# Redesigning a minibinder for a SEC-C motif-containing protein

The target is a SEC-C motif-containing protein from Desulfocapsaceae, or possibly one domain of it.

Target sequence: MTTHTGLCFCCSQMPFVECCEPILADHSRALTPLALMRSRYTAYVLGHETHLLATWADETRPERLNLEDSKTKWLELTIHSESVDPIDESKGNVDFSARFMEHDQVCELRENSIFMRQDGLWYYLGGAPKITRTKIGRNGPCPCGSGKKYKRCCLGSSE

Starting binder sequence: SRLRKKILKLVFEFARAEGDDKEREKIEKELKELLEEYGDEKGEKAVEKFLEKAHEGDYDEELQAAVDIFLQ

Structure prediction before any mutation:
């Protein structure tokens, strides 16, 4: 587990050690669909494939994720809404956007993720991701928000 | 049931394959075969509506409706 002492990667504005870290260490600490979803976003940032697969519903779990081949640089998570079904409390949703960089593109993924509670634990079931992609100009501002040109920031620090 | 789980998995795989027309066509064919075997009109209509709306671009409600039927 990382020993990161700063703010959580999930953009909650909470310290990592008080936000996603406990959930990465113990799935049962994800008390809501939102808490689980934030921990799964953090797992993508950290390449924590084990957490992603363990928190995926068995019915829909992919065979593999290939995170080691990913060139994704995650930029920002924004939560639009979250809910637990008032009639069937085993069902939940989180509507979010995630911004990331990939192959000279800035991308935004929007998804209303569906979660299910099974044997007292929340699991990610799936969603319908919608991705928009925009080419990053070499002389344009870097999407990371540094204030530098792309060519002198994220492009220049070869990955 | 195993059949319900297979249908549910393919519904999500179809959603994830947006932009890959060949993959979606393959999944849609398999879904229709499984739905015929499944034999429940309500579930069949829900998935068919989901597939129809997915071609129109906004199908979050139809996805949720299909999931609600097959998740049980």
């Amino acid at each position: 587990m990382t020993t990161h002492t700063g703010l959580c990667f999930c953009c909650s504005q909470m310290p990592f050690v008080e936000c996603c870290e406990p959930i990465l260490a113990d799935h049962s600490r994800a008390l809501t669909p939102l808490a689980l979803m934030r921990s799964r976003y953090t797992a993508y940032v950290l390449g924590h494939e084990t957490h992603l697969l363990a928190t995926w519903a068995d019915e829909t779990r992919p065979e593999r994720l290939n995170l080691e081949d990913s060139k994704t640089k995650w930029l920002e998570l924004t939560i639009h809404s979250e809910s637990v079904d008032p009639i069937d409390e085993s069902k939940g949703n989180v509507d979010f956007s995630a911004r990331f960089m990939e192959h000279d593109q800035v991308c935004e993924l929007r998804e209303n993720s569906i979660f299910m509670r099974q044997d007292g634990l929340w699991y990610y079931l799936g969603g319908a991701p919608k991705i928009t992609r925009t080419k990053i100009g070499r002389n344009g501002p870097c999407p990371c928000g540094s204030g530098k040109k792309y060519k002198r920031c994220c492009l220049g620090s070869s990955e | 049931s195993r059949l319900r789980k297979k249908i549910l998995k393919l519904v999500f795989e179809f959603a994830r394959a947006e932009g890959d027309d060949k993959e979606r066509e393959k999944i849609e064919k398999e879904l229709k075969e499984l739905l015929e075997e499944y034999g429940d009109e309500k579930g069949e209509k829900a998935v068919e509506k989901f597939l129809e709306k997915a071609h129109e671009g906004d199908y979050d409600e139809e996805l949720q409706a299909a999931v609600d039927i097959f998740l049980q």

Every structure and binding outcome here is a computed prediction, with no experimental measurement behind it.

Round 1. Problem: The starting design is our template, the design each replacement is made on and compared with. Its F12, in helix 1, rests against target T60, I114, L125, G126 and G127, while its L63, in helix 4, meets target I114, G127 and A128. If we introduce F12S and L63V, should we expect the binder to improve? Solution: No, expect a steep decline, so the template stays. The variant cannot be placed reliably on the target. Both replacements remove hydrophobic bulk, probably hollowing out the interface, but their effects cannot be separated.

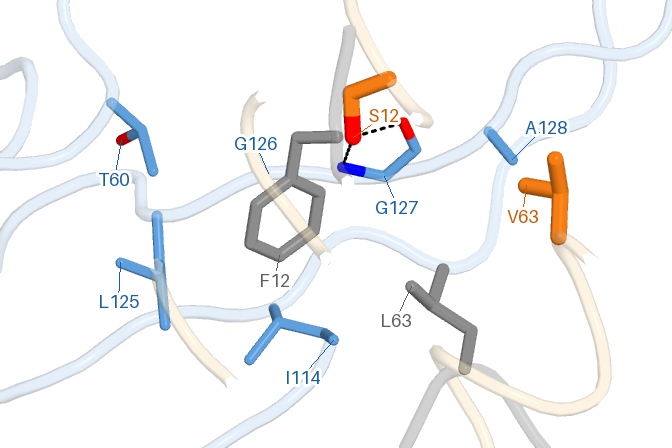
F12S and L63V near target T60, I114 and L125 to A128, with old side chains gray, new ones orange and target residues blue. Throughout, dashed lines are the polar contacts of just the one model drawn; the text goes by what most predictions agree on, which may be fewer bonds.

Round 2. Problem: Binder Y59 sits in a loop against target A128. Which bin does Y59F belong in: stronger binder, weaker binder or no change? Solution: No change is predicted, and we keep Y59. The new ring holds on to target A128 and adds K130, while binder L63 loses target I114 and G127. The tyrosine hydroxyl seems dispensable in this template.

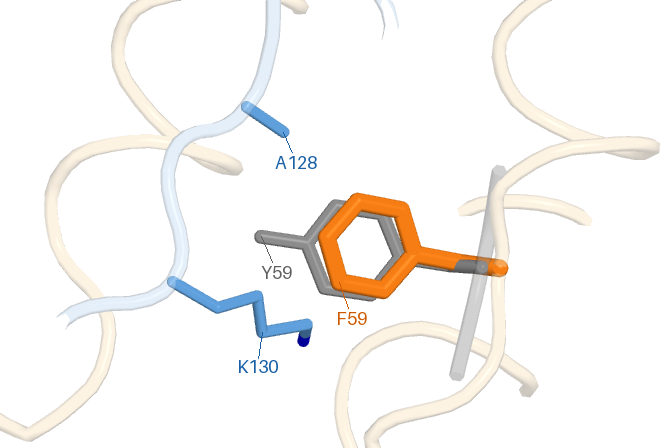
Y59F beside target A128 and K130.

Round 3. Problem: F12Y adds a hydroxyl to the helix 1 ring that covers target T60, I114 and L125 to G127. Does this variant bind more tightly than the template? Solution: No; predicted binding is far weaker, and F12 stays. No dependable bound structure emerges. A likely reason is that this snug, largely nonpolar site cannot accommodate a hydroxyl, which is costly to bury without a hydrogen-bond partner.

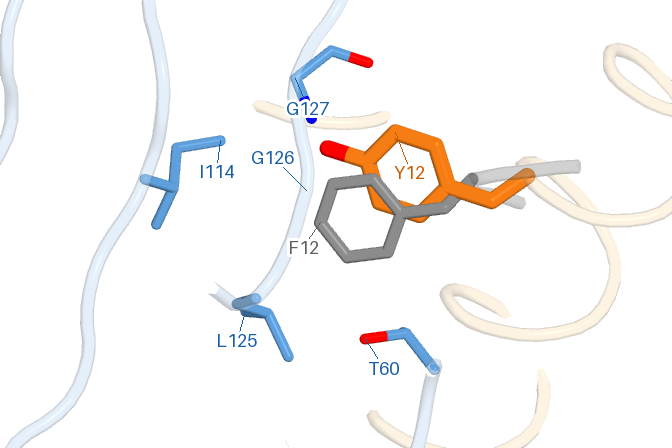
F12Y among target T60, I114, L125, G126 and G127.

Round 4. Problem: Binder L71, in helix 4, lies against target M116 and L125. Does the L71F variant lose affinity? Solution: No, computed affinity is preserved, though without a gain we keep L71. Phenylalanine retains both contacts and reaches target E59 and Q118, and binder V67 now meets target L125. The site appears to accept either hydrophobic side chain, and extra contacts need not mean a better design.

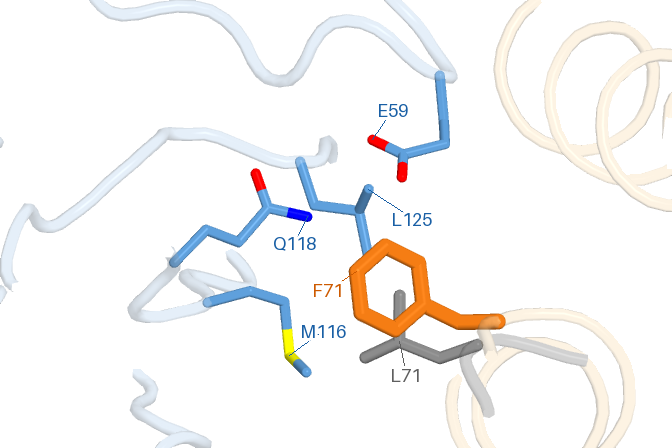
L71F with target E59, M116, Q118 and L125.

Round 5. Problem: Binder D60, in helix 4, only grazes target N112 and A128. Is D60A expected to enhance or reduce affinity? Solution: It is expected to reduce it, so D60 remains. Alanine has no lasting target contact. Binder Y59 gains target K130 and binder L63 loses target I114 and G127, but similar shifts are harmless in round 2. Perhaps the negative charge matters, with target K130 nearby, or aspartate stabilizes the start of its helix.

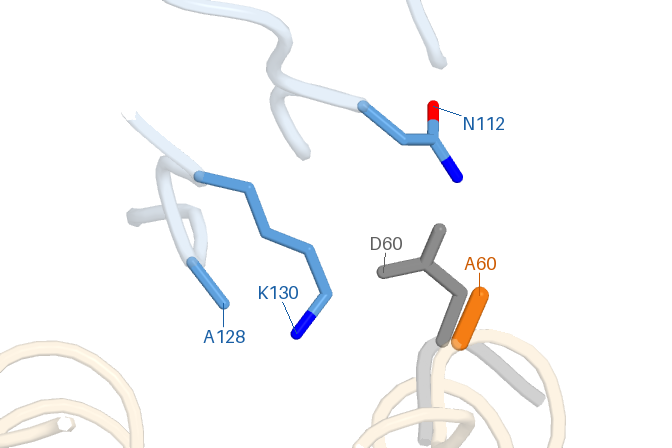
D60A near target N112, A128 and K130.

Round 6. Problem: Binder K9, in helix 1, brushes target E59, T60 and R61. How would you characterize the binding outcome of K9N? Solution: Binding is predicted to be impaired, and we keep K9. Asparagine still skims target E59 and T60 but no longer reaches R61. Such faint contacts explain little, although a long, positive side chain may suit this acidic stretch of target loop.

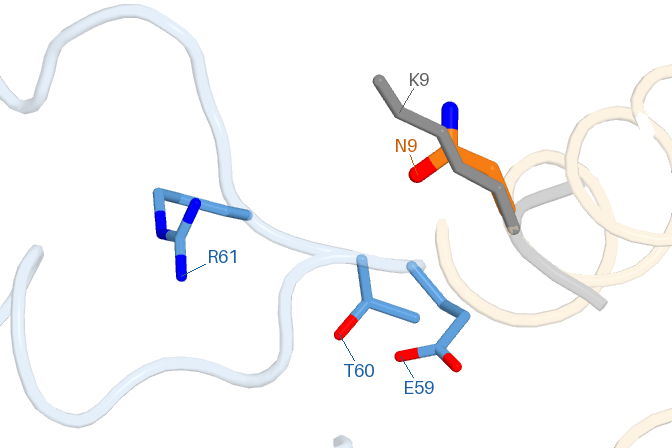
K9N alongside target E59, T60 and R61.

Round 7. Problem: Binder Q64, in helix 4, hydrogen-bonds to target N93 and leans on I114. Should we expect Q64I to improve the binder? Solution: No, expect a decline, which leaves the template unchanged. Isoleucine keeps the contact with target I114, and binder Y59 picks up target K130, but the hydrogen bond is gone. Nonpolar contact apparently cannot substitute for the amide's pairing with target N93.

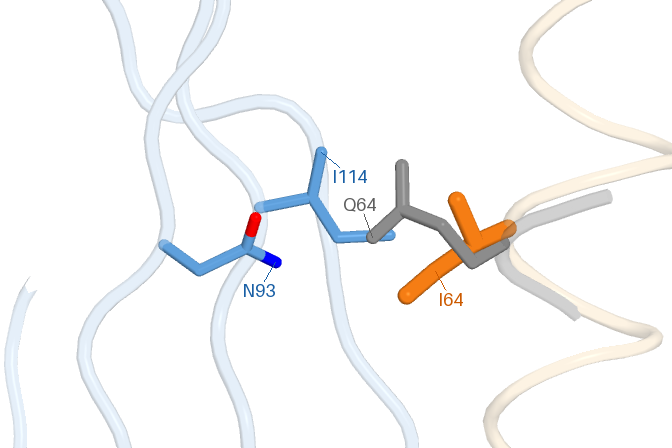
Q64I facing target N93 and I114.

Round 8. Problem: Binder E18 lies in a loop, just within reach of target P129 and K130. Does E18Y sort as a stronger binder, a weaker binder or no change? Solution: It is a stronger binder in the prediction and becomes the template. Y18 lies across target P129, K130 and I131. Binder Y59 gains a hydrogen bond to the target P129 backbone, binder V67 meets target L125, and binder L71 trades target L125 for E59. Binder F12 and A15 lose their packing against target G127 and A128, respectively. The broad ring probably helps by covering proline and other nonpolar surface that glutamate leaves unused.

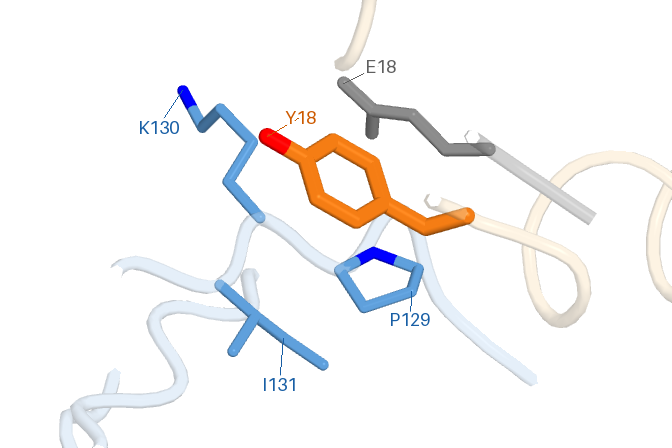
E18Y next to target P129, K130 and I131.

Round 9. Problem: The template's Y18 covers target P129 to I131, and its D60 lightly touches target N112, A128 and K130. Does a variant with Y18L and D60E bind more tightly? Solution: No; modelled binding is weaker, and neither replacement is kept. L18 retains target K130 and I131 but loses P129, while E60 settles against target N112. Binder L63 and V67 lose target I114 and L125, respectively. Uncovering the proline is a plausible cost, but either replacement could be responsible.

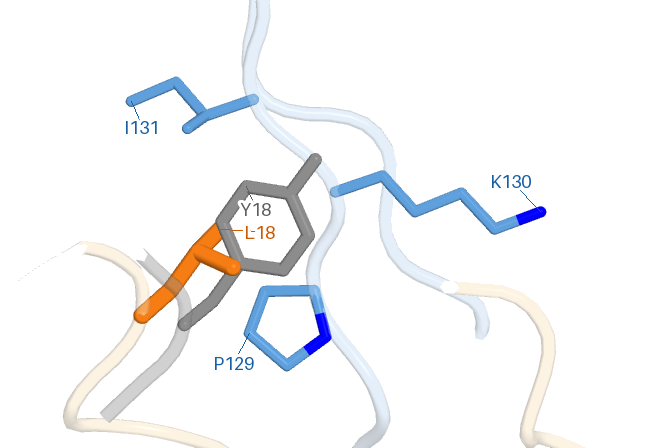
Y18L with target P129, K130 and I131.

Round 10. Problem: Binder A15, in helix 1, makes glancing contact with target G127, A128 and P129. Does the A15N variant lose affinity? Solution: Yes, a large loss is predicted, so A15 stays. The complex is too uncertain for new contacts to be read. Alanine's methyl group faces the target loop at close range, and a larger, polar amide probably does not fit there.

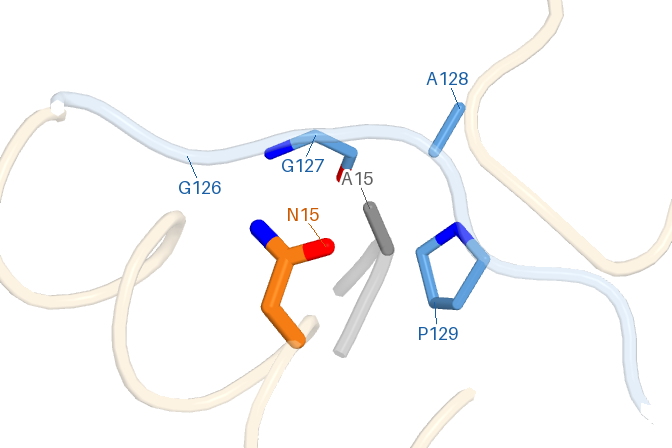
A15N, overlaid on the template's pose, near target G126, G127, A128 and P129.

Round 11. Problem: In the current template, binder K9 hydrogen-bonds to the backbone of target R61. Is K9V expected to raise or lower affinity? Solution: It is expected to lower it, and we keep K9. Valine merely grazes target E59, and binder V67 loses target L125. Like asparagine earlier, valine is short and uncharged, which suggests that this position needs lysine's reach, its charge or both.

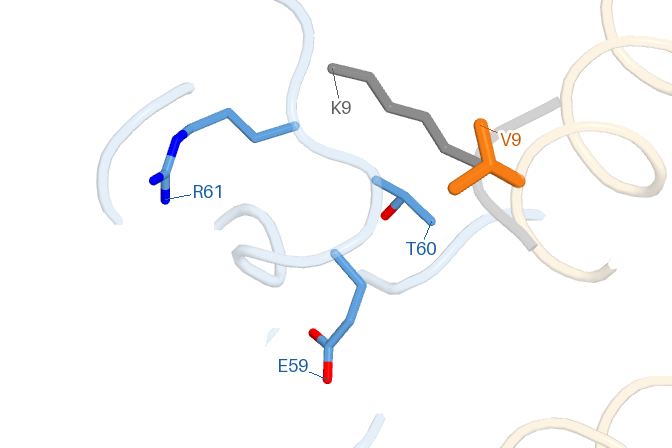
K9V beside target E59, T60 and R61.

Round 12. Problem: Binder K6 is in helix 1 but has no persistent contact with the target. What is the binding outcome of K6R? Solution: Predicted binding is unchanged, and so is the template. Arginine finds no steady partner either. Exchanging one positive side chain for another outside the interface presumably changes little that the target encounters.

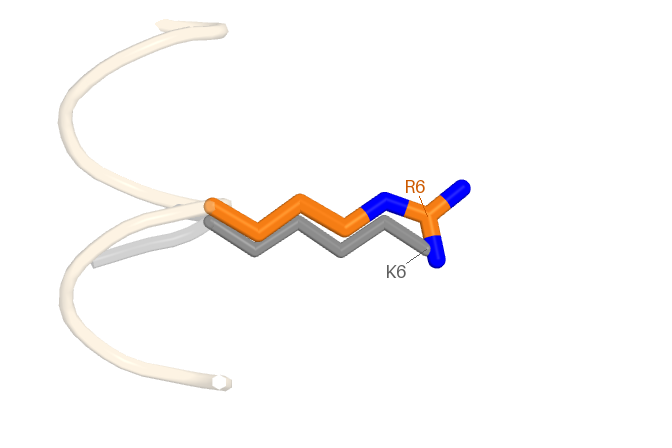
K6R, with no target residue close enough to draw.

Round 13. Problem: Binder L31, in helix 2, does not engage the target. If we introduce L31I, should we expect an improvement? Solution: No, expect no meaningful change, so L31 stays. Isoleucine also remains off the interface, although binder K9, F12 and A15 now press against target T60, G127 and A128, respectively. The fold seems to absorb this conservative replacement with small adjustments.

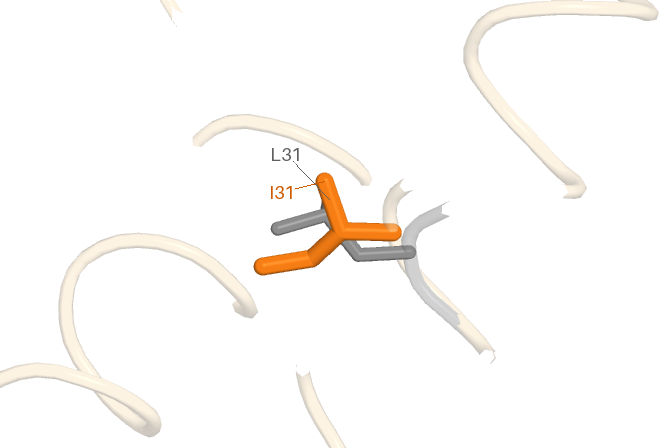
L31I, with no target residue in drawing range.

Round 14. Problem: Binder Q64 still hydrogen-bonds to N93 on a target strand. Where does Q64D fall: stronger, weaker or no change? Solution: It is computed to be a weaker binder and is set aside. Aspartate only skims target K91, N93 and I114, while binder K9 and F12 gain packing against target T60 and G127, respectively. As with isoleucine, the hydrogen bond disappears, so glutamine's length and amide probably matter more than polarity alone.

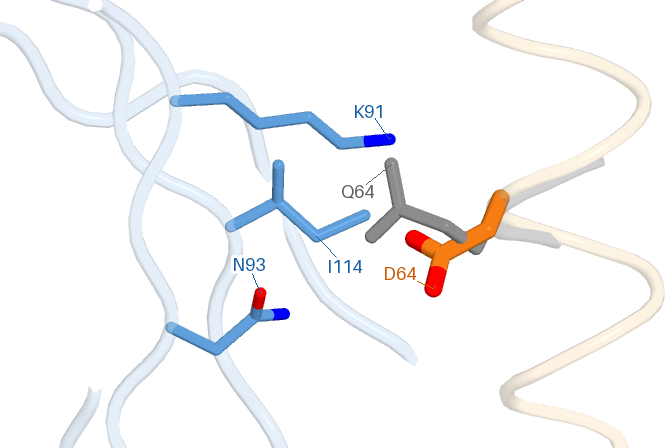
Q64D near target K91, N93 and I114.

Round 15. Problem: Binder K5, in helix 1, rests on target E59, while binder F50, in helix 3, has no stable target contact. Does a variant with K5R and F50M bind more tightly than the template? Solution: Yes, it is predicted to bind more tightly, and both replacements enter the template. R5 keeps target E59 and adds a salt bridge to target D58; M50 stays off the interface. Binder L8, F12 and A15 gain packing against target T60, G127 and A128, respectively. Binder Y59 loses its hydrogen bond to target P129, and binder V67 and L71 release target L125 and E59. Arginine's broad, charged tip plausibly suits the acidic loop, but neither replacement is tested alone, so neither can take the credit.

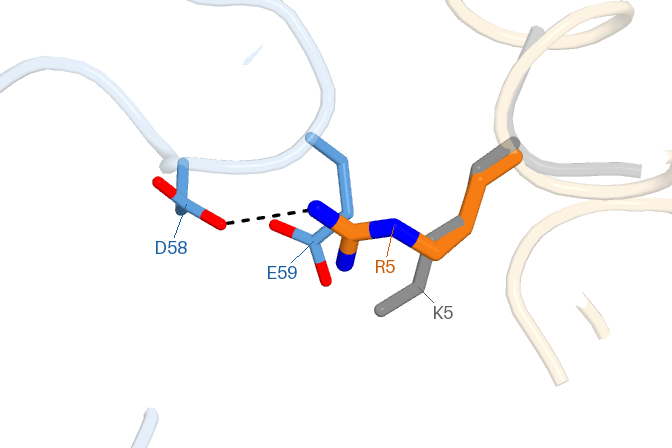
K5R facing target D58 and E59.

Round 16. Problem: Binder K6, now next to R5, still has no regular partner on the target. Does K6R lose affinity in this setting? Solution: No, predicted affinity is preserved, and we stay with K6. R6 again makes no lasting contact. An arginine probably offers little unless it is positioned to meet a partner.

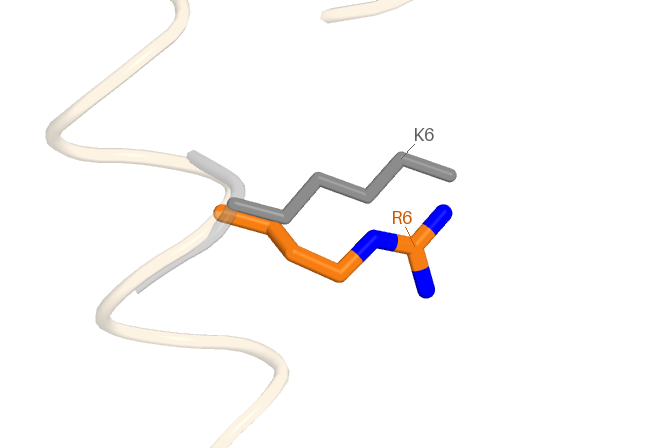
K6R in the updated template, with no target residue near enough to show.

Round 17. Problem: Binder D60 sits at the fringe of target N112 and A128. Should D60S enhance or reduce affinity? Solution: It is expected to reduce it, so D60 remains. Serine only brushes target A128, while binder A15 and L63 lose their packing against target A128 and I114. Serine and alanine both remove the carboxylate, which supports the idea that its charge is useful here.

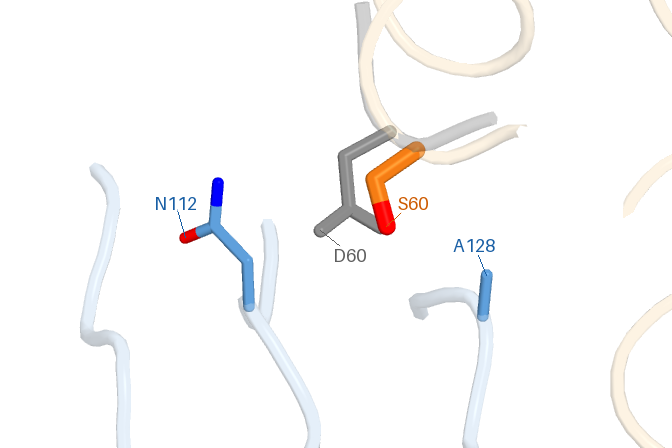
D60S beside target N112 and A128.

Round 18. Problem: Binder A66, in helix 4, makes no sustained contact with the target. How would you characterize the outcome of A66V? Solution: Binding is predicted to improve, and V66 joins the template. Valine has no steady target contact either, but binder V67 regains target L125 and binder L71 regains target E59, while binder A15 eases off target A128. The effect looks indirect: the larger side chain may fill space within the binder and adjust how helix 4 sits.

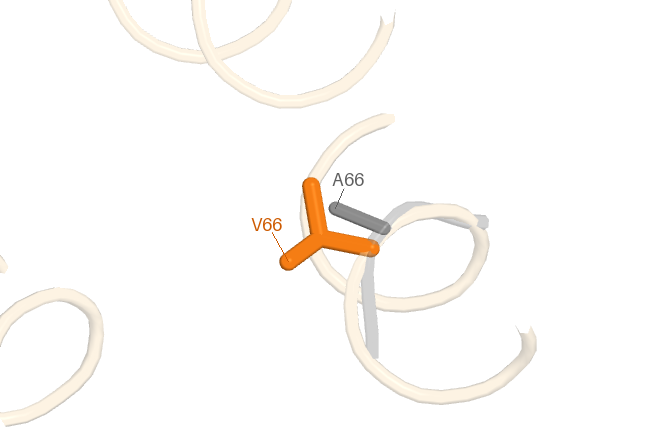
A66V, with no target residue close enough to appear.

Round 19. Problem: Binder L8, in helix 1, lightly touches target E59 and T60, and binder Q64 hydrogen-bonds to target N93. If we introduce L8E and Q64W, should we expect the binder to improve? Solution: No, expect a large decline, and neither is kept. E8 only grazes target E59, W64 lies on target K91 and I114 without the hydrogen bond, and binder R5 loses its packing and salt bridge with target E59. Repulsion from the acidic loop and loss of the amide could both contribute, in unknown proportions.

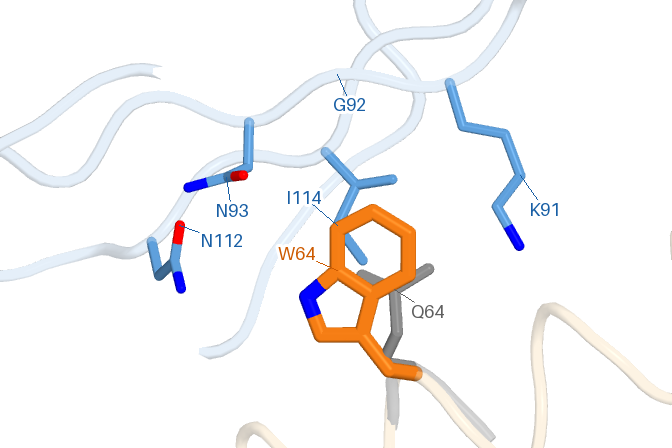
Q64W among target K91, G92, N93, N112 and I114.

The best design overall is the template from round 18, carrying K5R, E18Y, F50M and A66V. It is predicted to bind far better than the starting design, and its interface is modelled with confidence.

Final sequence: SRLRRKILKLVFEFARAYGDDKEREKIEKELKELLEEYGDEKGEKAVEKMLEKAHEGDYDEELQAVVDIFLQ

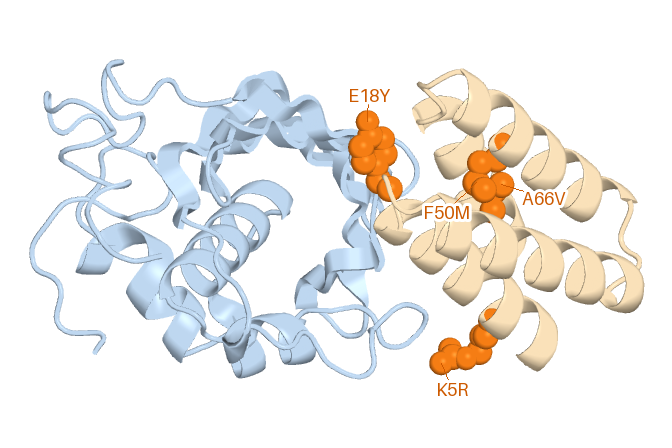
The final complex, with the target pale blue, the binder pale orange and side chains that differ from the start as orange spheres.

So what does this target want? The predictions favor a hydrophobic center laid over its strands and adjoining loops. Binder F12 covers target T60, L125 and G126, and binder L63 covers target I114, G127 and A128. Binder V67 meets target L125, and binder L71 meets target E59, M116 and L125. An aromatic ring at binder position 18 extends this surface across target P129 to I131, while binder Y59 rests on target A128. Phenylalanine is tolerated at binder positions 59 and 71 in the starting design, without benefit.

Around that center, the predictions favor matched polar partners. In the final model, binder R5 forms salt bridges with target D58 and E59, binder D60 with target K130, and binder D68, which is never varied, with target K91. Binder Q64 supplies an amide for target N93, and lysine is preferred at binder position 9. Away from the interface, valine is favored over alanine at binder position 66.

The predictions argue against adding a hydroxyl at binder position 12, putting a larger polar residue at 15, shortening and neutralizing 9, removing the carboxylate at 60 or giving up the amide at 64. Negative charge at binder position 8 and smaller side chains at 12, 18 and 63 also look risky, though that evidence comes only from paired replacements.